# Editing a minibinder against a bacterial EndoU nuclease

Our target was a bacterial EndoU nuclease domain-containing protein from Cyanobacteriota.

Target sequence: MPDQIFRGRGAKGFNWEHIIERHAPEGSVAQQRLRDNPDYIVAIFENMTENQIKGCVQRAWKNRERVDTQEDLITEVIRMKYRGSDRETGYTLEMWQNQSTGIVETAYPIAK

Starting minibinder: DEILRKVRSYFRTYVYNSSGSVDELIDEFYEIFKKIIEENPNDPEVTEFAIKIYKQFVFMYYIH

The predicted pose of the binder on its target:
Amino acid sequence: MPDQIFRGRGAKGFNWEHIIERHAPEGSVAQQRLRDNPDYIVAIFENMTENQIKGCVQRAWKNRERVDTQEDLITEVIRMKYRGSDRETGYTLEMWQNQSTGIVETAYPIAK
Amino acid sequence: DEILRKVRSYFRTYVYNSSGSVDELIDEFYEIFKKIIEENPNDPEVTEFAIKIYKQFVFMYYIH
Repeated sequence: MPDQIFRGRGAKGFNWEHIIERHAPEGSVAQQRLRDNPDYIVAIFENMTENQIKGCVQRAWKNRERVDTQEDLITEVIRMKYRGSDRETGYTLEMWQNQSTGIVETAYPIAK
Repeated sequence: DEILRKVRSYFRTYVYNSSGSVDELIDEFYEIFKKIIEENPNDPEVTEFAIKIYKQFVFMYYIH
């Protein structure tokens, strides 16, 4: 399984509700965060529909590289951090996977 | 070790029970952090651990 060592494990699923709520331009949490901090715009999938965001995330996930592993000091959940690029949109994403469930819990742009 | 578990427990209680906005949750965590420091002024291990939790929470909550 050499590819899993470089890329980490495959996803058991994606928490799309979480991703959309926080990182889609129409997301309720995303809009609250933008009001509080305009610099949050870097983490928003600008001018993209929900389906376009899902496509972007899935393409970036296929190009993923595991870049860190962190323990949540409060819950003790272990999460793996990945970065991947989507050539269609030009976005580079940061994505986090829960180690025990295999679910990609969030994904957001860090550069375009 | 017991103090560190108690510090973690303070933060878990607020995360589990919070129903407020991100700003309210961040403000509550900041007040917990201040209280821990005030109650343990000469314990650098408690202070360091509390700072790590606070920094991790702020980053994860705002970005995630």

All structures and effects on binding here are computed estimates, untested by experiment.

## Helices 2 and 3 and the binder's tail

We began with V22A in binder helix 2, Q56R and F59V in helix 3, and H64G at the tail. The starting design had no reliable placement on the target, so the old residues had no known partners. In silico, the variant's affinity declined relative to the start, which remained the incumbent. It could not be placed either, leaving no contacts to explain why.

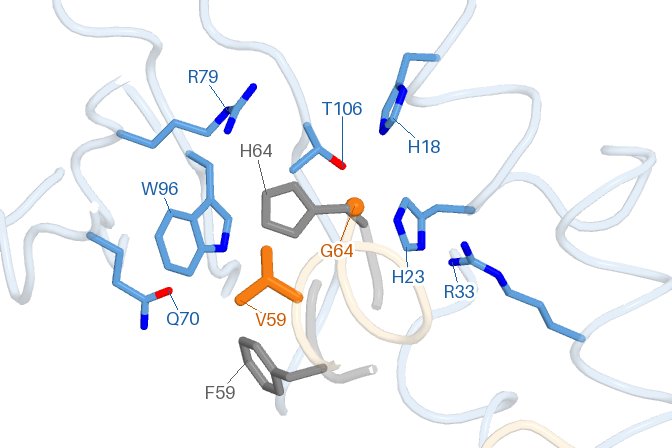
H64G and F59V near target His18, Arg33 and Trp96, with old side chains gray, new ones orange and target residues blue. These views use one predicted model apiece and draw its polar contacts as dashes; some don't hold up in repeat predictions, and the text doesn't count them.

Step two made F29V in helix 2, with I53P and I63V in helix 3, again without known contacts. Predicted target engagement was reduced, and the start stayed. The placement was still uncertain. Proline disrupts helices, which may have contributed.

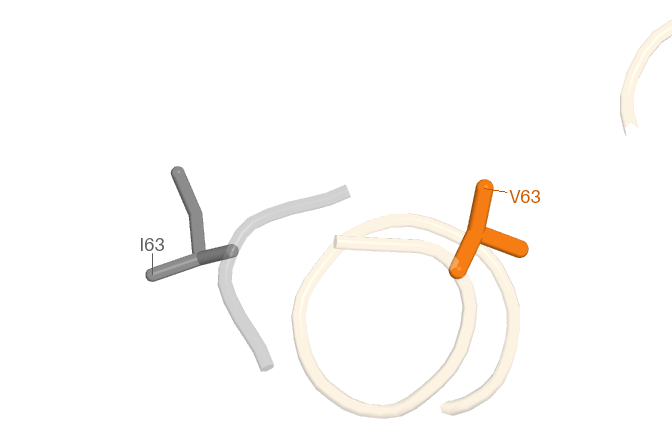
I63V, with the old binder laid onto the new pose and no target residue close enough to draw.

Step three tried E48D, Y61Q and I63N, all in helix 3 of that same unplaced binder. The prediction was an improvement, and this became the incumbent. Now we had a credible complex. The backbone of binder Gln61 hydrogen-bonded to target Arg33, Asn63 brushed target His23, Arg33, Tyr40 and Tyr108, and Asp48 had no lasting partner. Polar side chains may suit this charged patch, though no edit was tested alone.

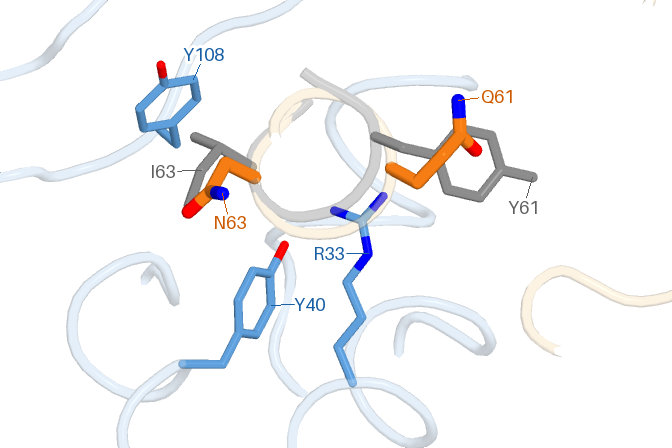
I63N and Y61Q beside target Arg33, Tyr40 and Tyr108.

## Around the target's Leu73–Ile74 loop

Step four combined F11L and Y14R in helix 1 with I53A and M60Q in helix 3. Binder Phe11 had rested on target Ile74, and Ile53 on Leu73 and Ile74. Met60 had grazed target Arg33, Asp72 and Arg79, while Tyr14 had no steady contact. Computed affinity improved, and all four edits were kept.

Binder Gln60 now hydrogen-bonded to target Asp72, a plausible gain from putting an amide among charges. Leu11 only skimmed target Ile74, Ala53 kept Leu73, and Arg14 stayed free. Elsewhere in the binder, Phe49 gained target Leu73 and Phe29 lost Ile74.

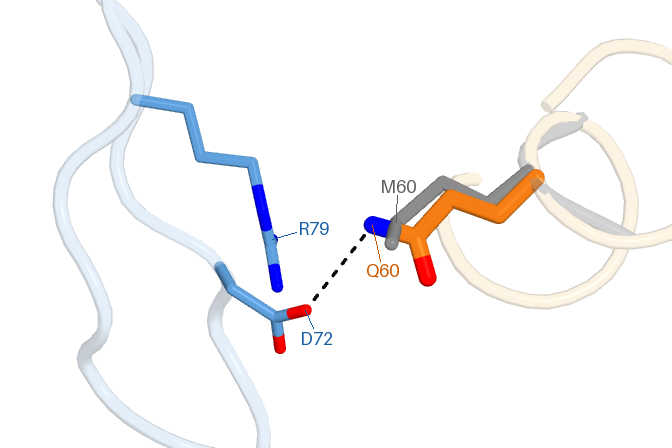
M60Q beside target Asp72 and Arg79.

Step five paired N17S in helix 1 with Y62L in helix 3. Binder Asn17 had no regular partner, and Tyr62 had lightly touched target Arg33 and Tyr40. Modeled engagement improved, giving us a new incumbent. Ser17 remained uninvolved, but the backbone of Leu62 bonded to target Arg33. Perhaps losing the ring let the main chain settle closer.

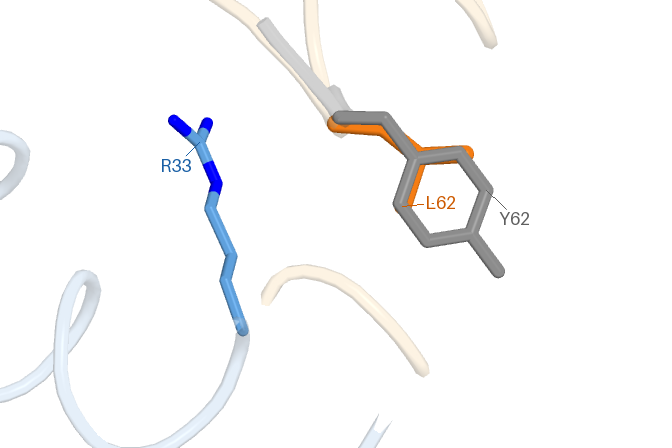
Y62L beside target Arg33.

Step six made L11A and F33Y. Binder Leu11 had grazed target Ile74, and Phe33, in helix 2, had packed against it. The prediction was a large setback, so neither was kept. Ala11 packed on target Ile74, while Tyr33 scarcely reached it. Binder Arg12 and Phe29 gained contact with that isoleucine, and Val15 lost it. A hydroxyl may fit poorly in this greasy cluster, but the mixed contacts hardly explain so large a drop.

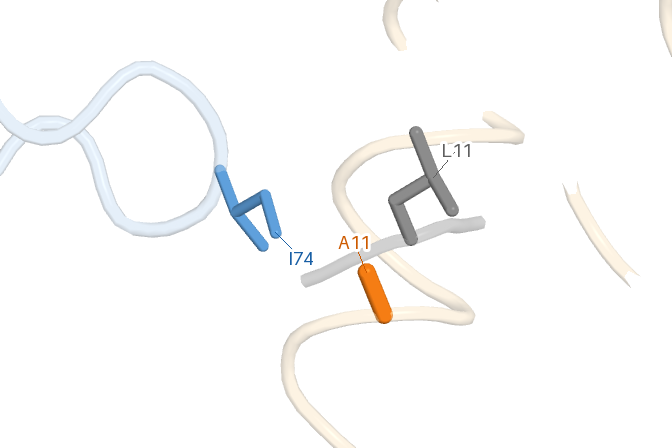
L11A beside target Ile74.

## Helix 1 and the target's Glu76

Step seven brought R8M, R12I, K52W and H64Y. Both binder arginines, in helix 1, had formed salt bridges with target Glu76. Arg8 also bonded to the backbone of target Leu73, which Lys52 brushed, and Arg12 leaned on Thr75. Binder His64 had packed on target Trp96, Thr106 and Tyr108, hydrogen-bonding to Trp96 and, through its backbone, to His18, His23 and Thr106.

In silico, affinity fell far below the incumbent's, and the variant was dropped. It had no dependable placement, probably because two anchoring regions were disturbed at once.

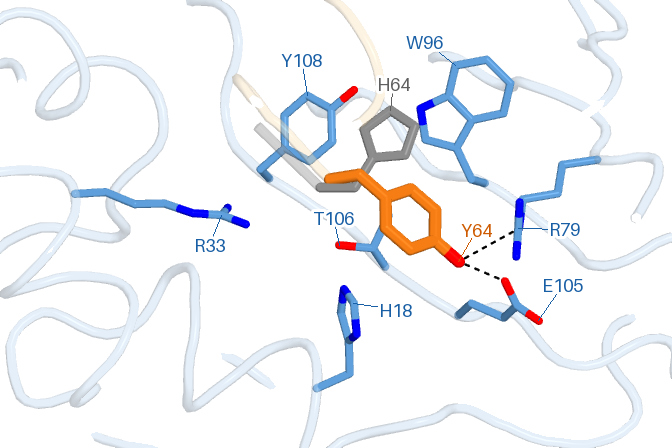
H64Y among target His18, Trp96, Thr106 and Tyr108.

Step eight tried L11F, R12K, V15A and L62R. Binder Leu11 and Val15 had touched target Ile74, Arg12 had paired with Glu76, and Leu62's backbone had bonded to Arg33. Predicted engagement was reduced, and the incumbent stood.

Phe11 packed on target Ile74 and Thr75, Arg62 kept the backbone bond, and binder Arg8 and Phe29 picked up Ile74. Lys12 and Ala15, however, lost steady contact. Notice that lysine kept the charge without keeping the salt bridge, perhaps for want of arginine's reach.

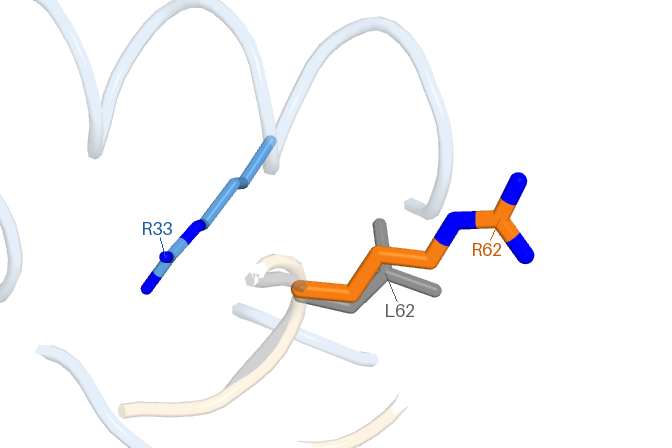
L62R beside target Arg33.

Step nine made R12I and Q60M. Binder Arg12 had contacted target Thr75 and Glu76, while Gln60 now only grazed Arg33, Gln70, Asp72 and Arg79. This was a predicted setback, and we kept neither edit. Ile12 packed on target Ile74 and Thr75, and Met60 made only glancing contacts. The added packing apparently could not repay the loss of a salt bridge and an amide.

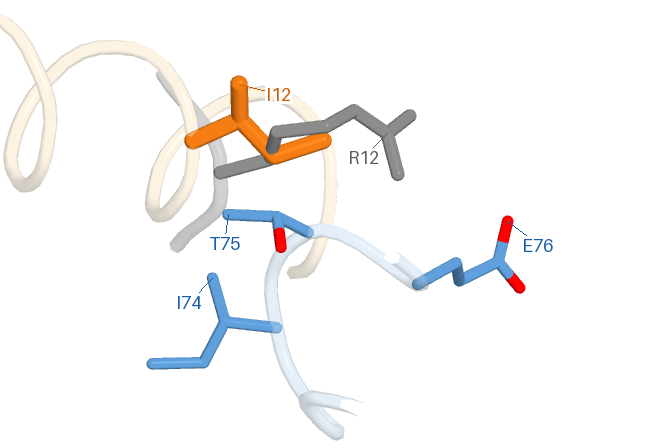
R12I beside target Ile74, Thr75 and Glu76.

Step ten paired R8E with D23I. Binder Arg8 had held target Leu73 and Glu76, and Asp23, in helix 2, had sat near the like charge of target Asp36. Computed affinity declined steeply, leaving the incumbent in place. No reliable complex emerged. A glutamate facing target Glu76 would be repelled, which likely outweighed any relief near Asp36.

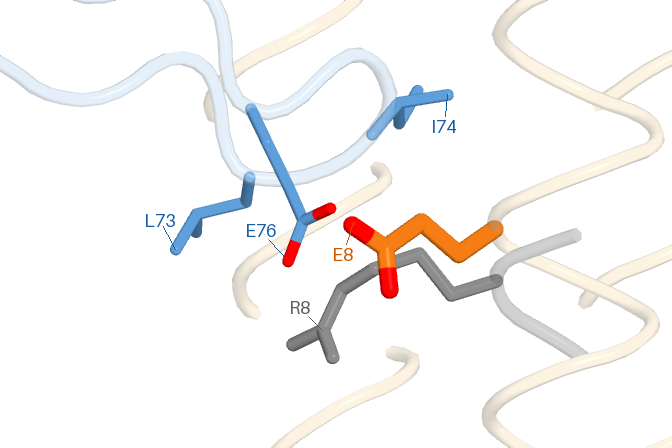
R8E near target Leu73, Ile74 and Glu76, with the variant laid onto the earlier pose.

## Both flanks of the target loop

Step eleven combined L11P, R12A, Y16W and Q56E. Binder Leu11 had brushed target Ile74, Arg12 had paired with Glu76, and Tyr16 had rested on Thr75. From helix 3, Gln56 had bonded to the backbone of target Glu71 and Leu73 and packed on Asp72 and Leu73.

Modeled engagement was sharply reduced, and the edits were discarded. The binder could no longer be placed. Plausible causes include a proline in helix 1, a missing salt bridge and a new negative charge beside an acidic stretch.

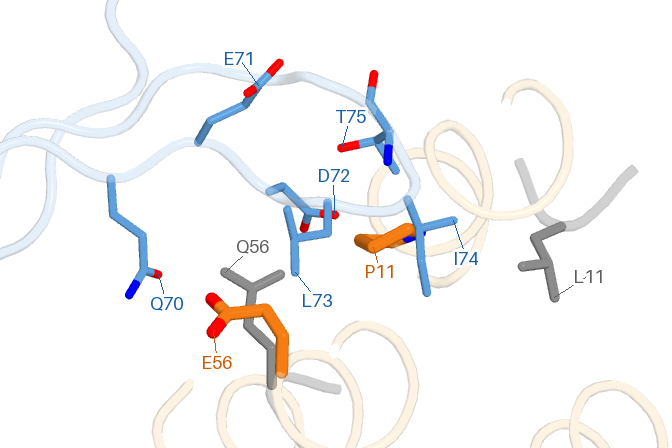
Q56E and L11P along target Gln70 through Thr75, with the variant laid onto the earlier pose.

Step twelve made R12N, F49W, Q56L and H64W. Binder Arg12 had engaged target Thr75 and Glu76, Phe49 had packed on Leu73, Gln56 had gripped the target backbone, and His64 had sat against Trp96. The prediction was a major setback, and the incumbent held.

Asn12 kept only target Thr75, Trp49 kept Leu73, and binder Phe29 gained Ile74. Leu56, unable to hydrogen-bond through its side chain, made only faint contacts. Trp64 packed on target Arg79, Trp96 and Thr106, but its backbone bonds moved to Arg22 and Arg33. Packing thus largely survived, suggesting that the specific polar contacts mattered.

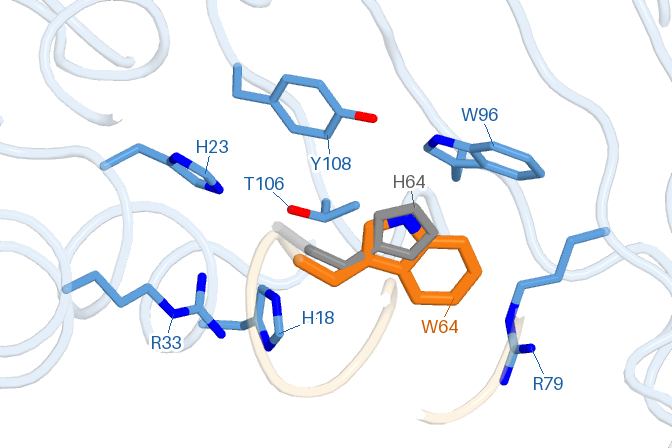
H64W among target His18, His23, Arg33, Arg79 and Trp96.

Step thirteen tried R8Q and F49M. Both old residues had contacted target Leu73, and Arg8 had also paired with Glu76. In silico, affinity fell far short of the incumbent's, so both were rejected. Gln8 preserved the bond to target Leu73 and packed on Ile74, and Met49 still packed on Leu73. Binder Phe29 gained target Ile74 as Val15 lost it. The vanished salt bridge was the likeliest cost.

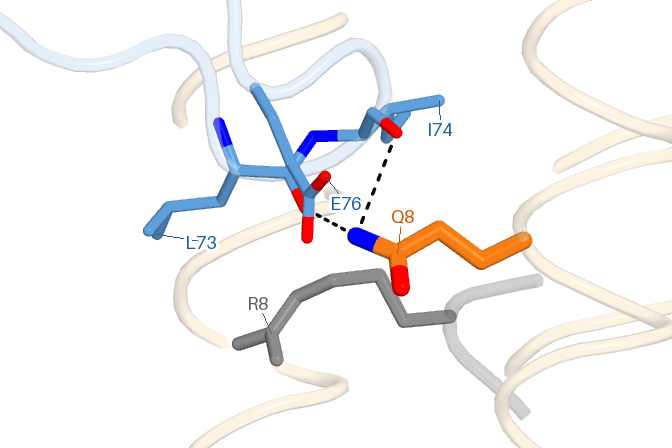
R8Q beside target Leu73, Ile74 and Glu76.

Step fourteen brought L11N, F49K, A53K and F57W. Binder Phe49 and Ala53 had covered target Leu73, Phe57 had packed on Ile74, and Leu11 had skimmed it. Predicted engagement dropped heavily, and nothing was carried forward. The placement became uncertain, presumably because polar or bulkier groups crowded two hydrophobic target side chains.

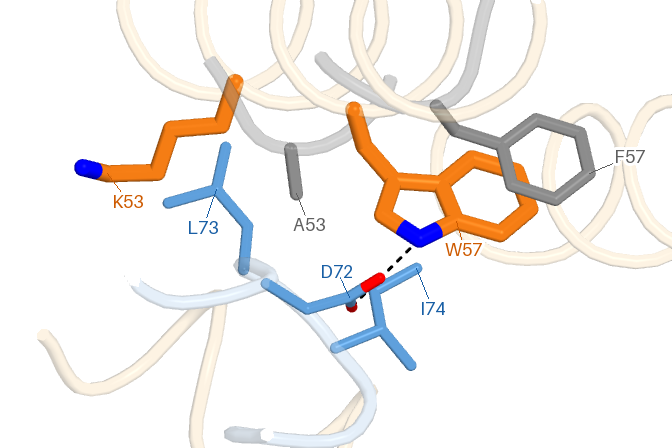
F57W and A53K near target Asp72, Leu73 and Ile74.

Step fifteen paired R8Y with F33L. Binder Arg8 had bridged to target Glu76, and Phe33 had pressed on Ile74. We saw a large predicted setback and kept the incumbent. No trustworthy complex formed. Tyrosine cannot supply the charge, and leucine may have underfilled the phenylalanine's space.

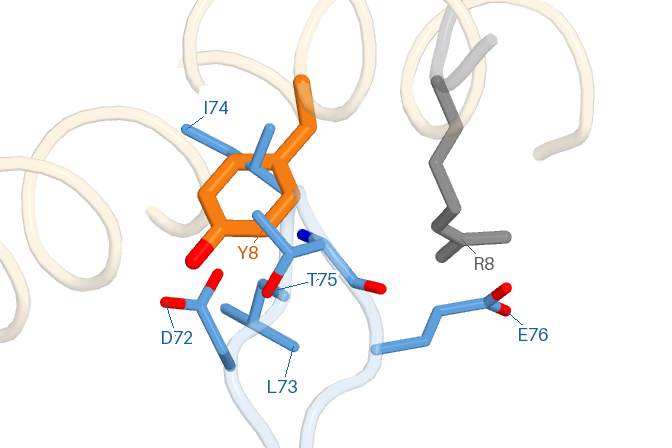
R8Y along target Asp72 through Glu76, with the variant laid onto the earlier pose.

## From the Arg33 patch across to Thr75

Step sixteen made V22A, E39K, D48E and Q61E. Binder Val22 had grazed target Val29, Gln32 and Arg33, and Gln61's backbone had bonded to Arg33. Glu39 and Asp48 had no steady partners. Computed affinity declined, and the incumbent stayed. Glu61 kept the bond, while Ala22, Lys39 and Glu48 made no lasting contact. Losing valine's light touch is only a thin explanation.

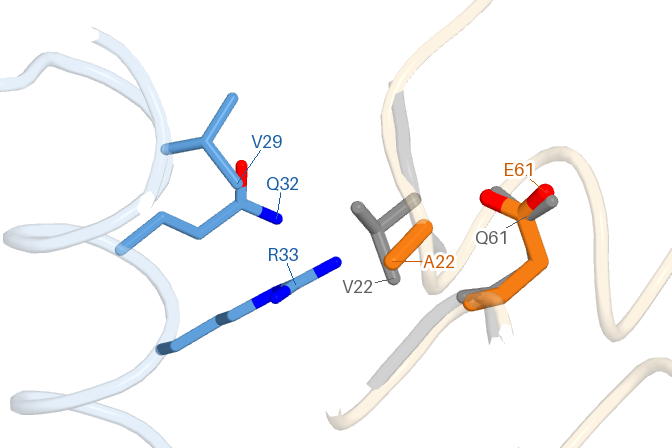
Q61E and V22A near target Val29, Gln32 and Arg33.

Step seventeen was H64N alone, replacing the binder histidine that had packed on target Trp96, Thr106 and Tyr108 amid several hydrogen bonds. Modeled engagement was reduced, so histidine stayed. Asn64 made only backbone bonds, to target His18 and Arg33. Recall that tryptophan here packed but lost the hydrogen bond to Trp96. Histidine's compact, polar ring seems to provide both.

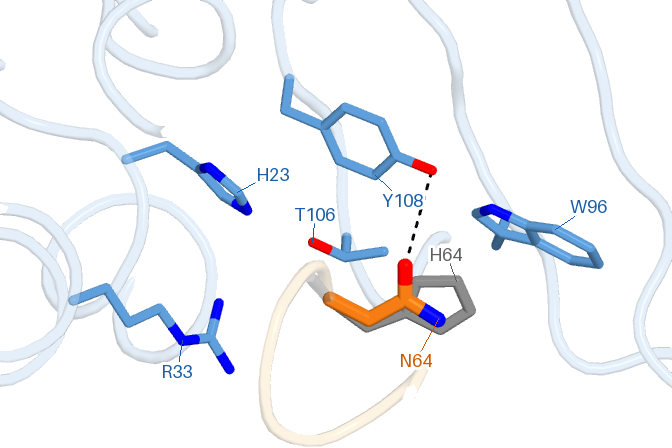
H64N among target His23, Arg33, Trp96, Thr106 and Tyr108.

Step eighteen combined R12Q, Y16D, F49M and F57L. Binder Arg12 had paired with target Glu76 and, like Tyr16, leaned on Thr75. Phe49 and Phe57 had covered target Leu73 and Ile74, respectively. The prediction was a severe setback, and the edits were dropped. The binder had no settled position, perhaps because three rings and a salt bridge went together.

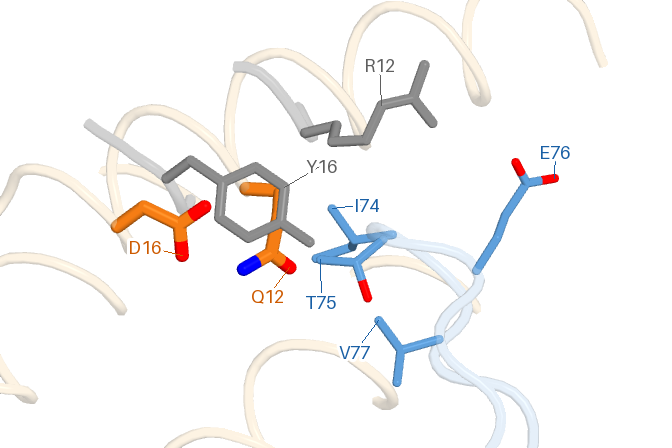
R12Q and Y16D near target Ile74 through Val77, with the variant laid onto the earlier pose.

Step nineteen was V15L, in helix 1, where binder Val15 had packed on target Ile74. In silico, affinity improved over the incumbent, and the edit was kept. Leu15 itself only brushed target Ile74 and Thr75, but binder Arg12 gained packing on Ile74 and a hydrogen bond to its backbone. The longer side chain may have adjusted how the helix sat. Similar Arg12 contacts appeared in step six, though, so they cannot guarantee a gain.

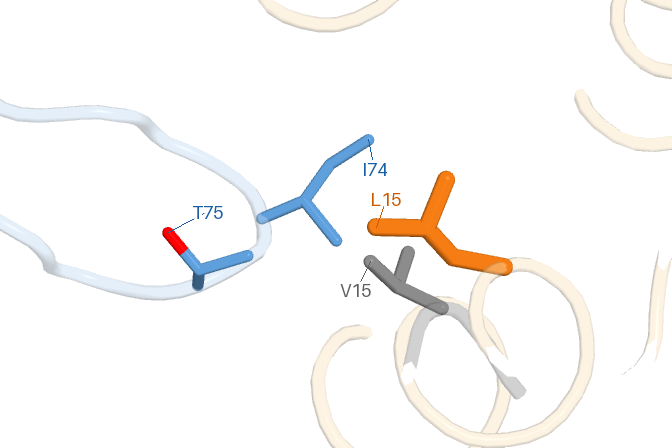
V15L beside target Ile74 and Thr75.

## What this target wants from a binder

That variant was the best overall, with a confidently modeled interface and predicted binding far better than the start's. It carried F11L, Y14R, V15L, N17S, E48D, I53A, M60Q, Y61Q, Y62L and I63N.

Its sequence: DEILRKVRSYLRTRLYSSSGSVDELIDEFYEIFKKIIEENPNDPEVTDFAIKAYKQFVFQQLNH

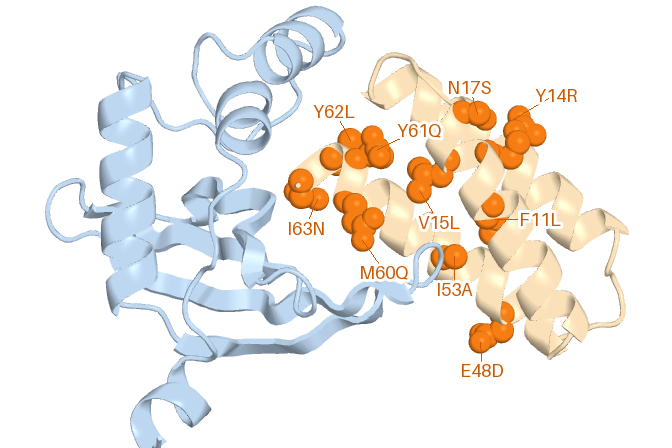
The final complex, with the target pale blue, the binder pale orange and side chains that differ from the start as orange spheres.

The predictions favor a hydrophobic cradle for the target's loop: binder Phe49 and Ala53 on target Leu73, and Leu11, Phe33 and Phe57 on Ile74, with Leu15 at the edge. Around it, they favor arginines at binder positions 8 and 12 to pair with target Glu76 and bond to the loop's backbone. Glutamines suit binder position 56, against the backbone of target Glu71 and Leu73, and position 60, against Asp72.

At the tail, they favor binder His64 against target Trp96, Thr106 and Tyr108, with its backbone bonded to His18, His23 and Thr106. The main chain of binder Gln61 and Leu62 should reach target Arg22 and Arg33, respectively, with binder Val22 also resting on Arg33.

They discourage replacing either arginine or the histidine, putting acids opposite the target's acidic stretch, bringing polar groups into the cradle, and placing proline in a helix. Only H64N and V15L were tested alone, so the other preferences are inferences from grouped edits.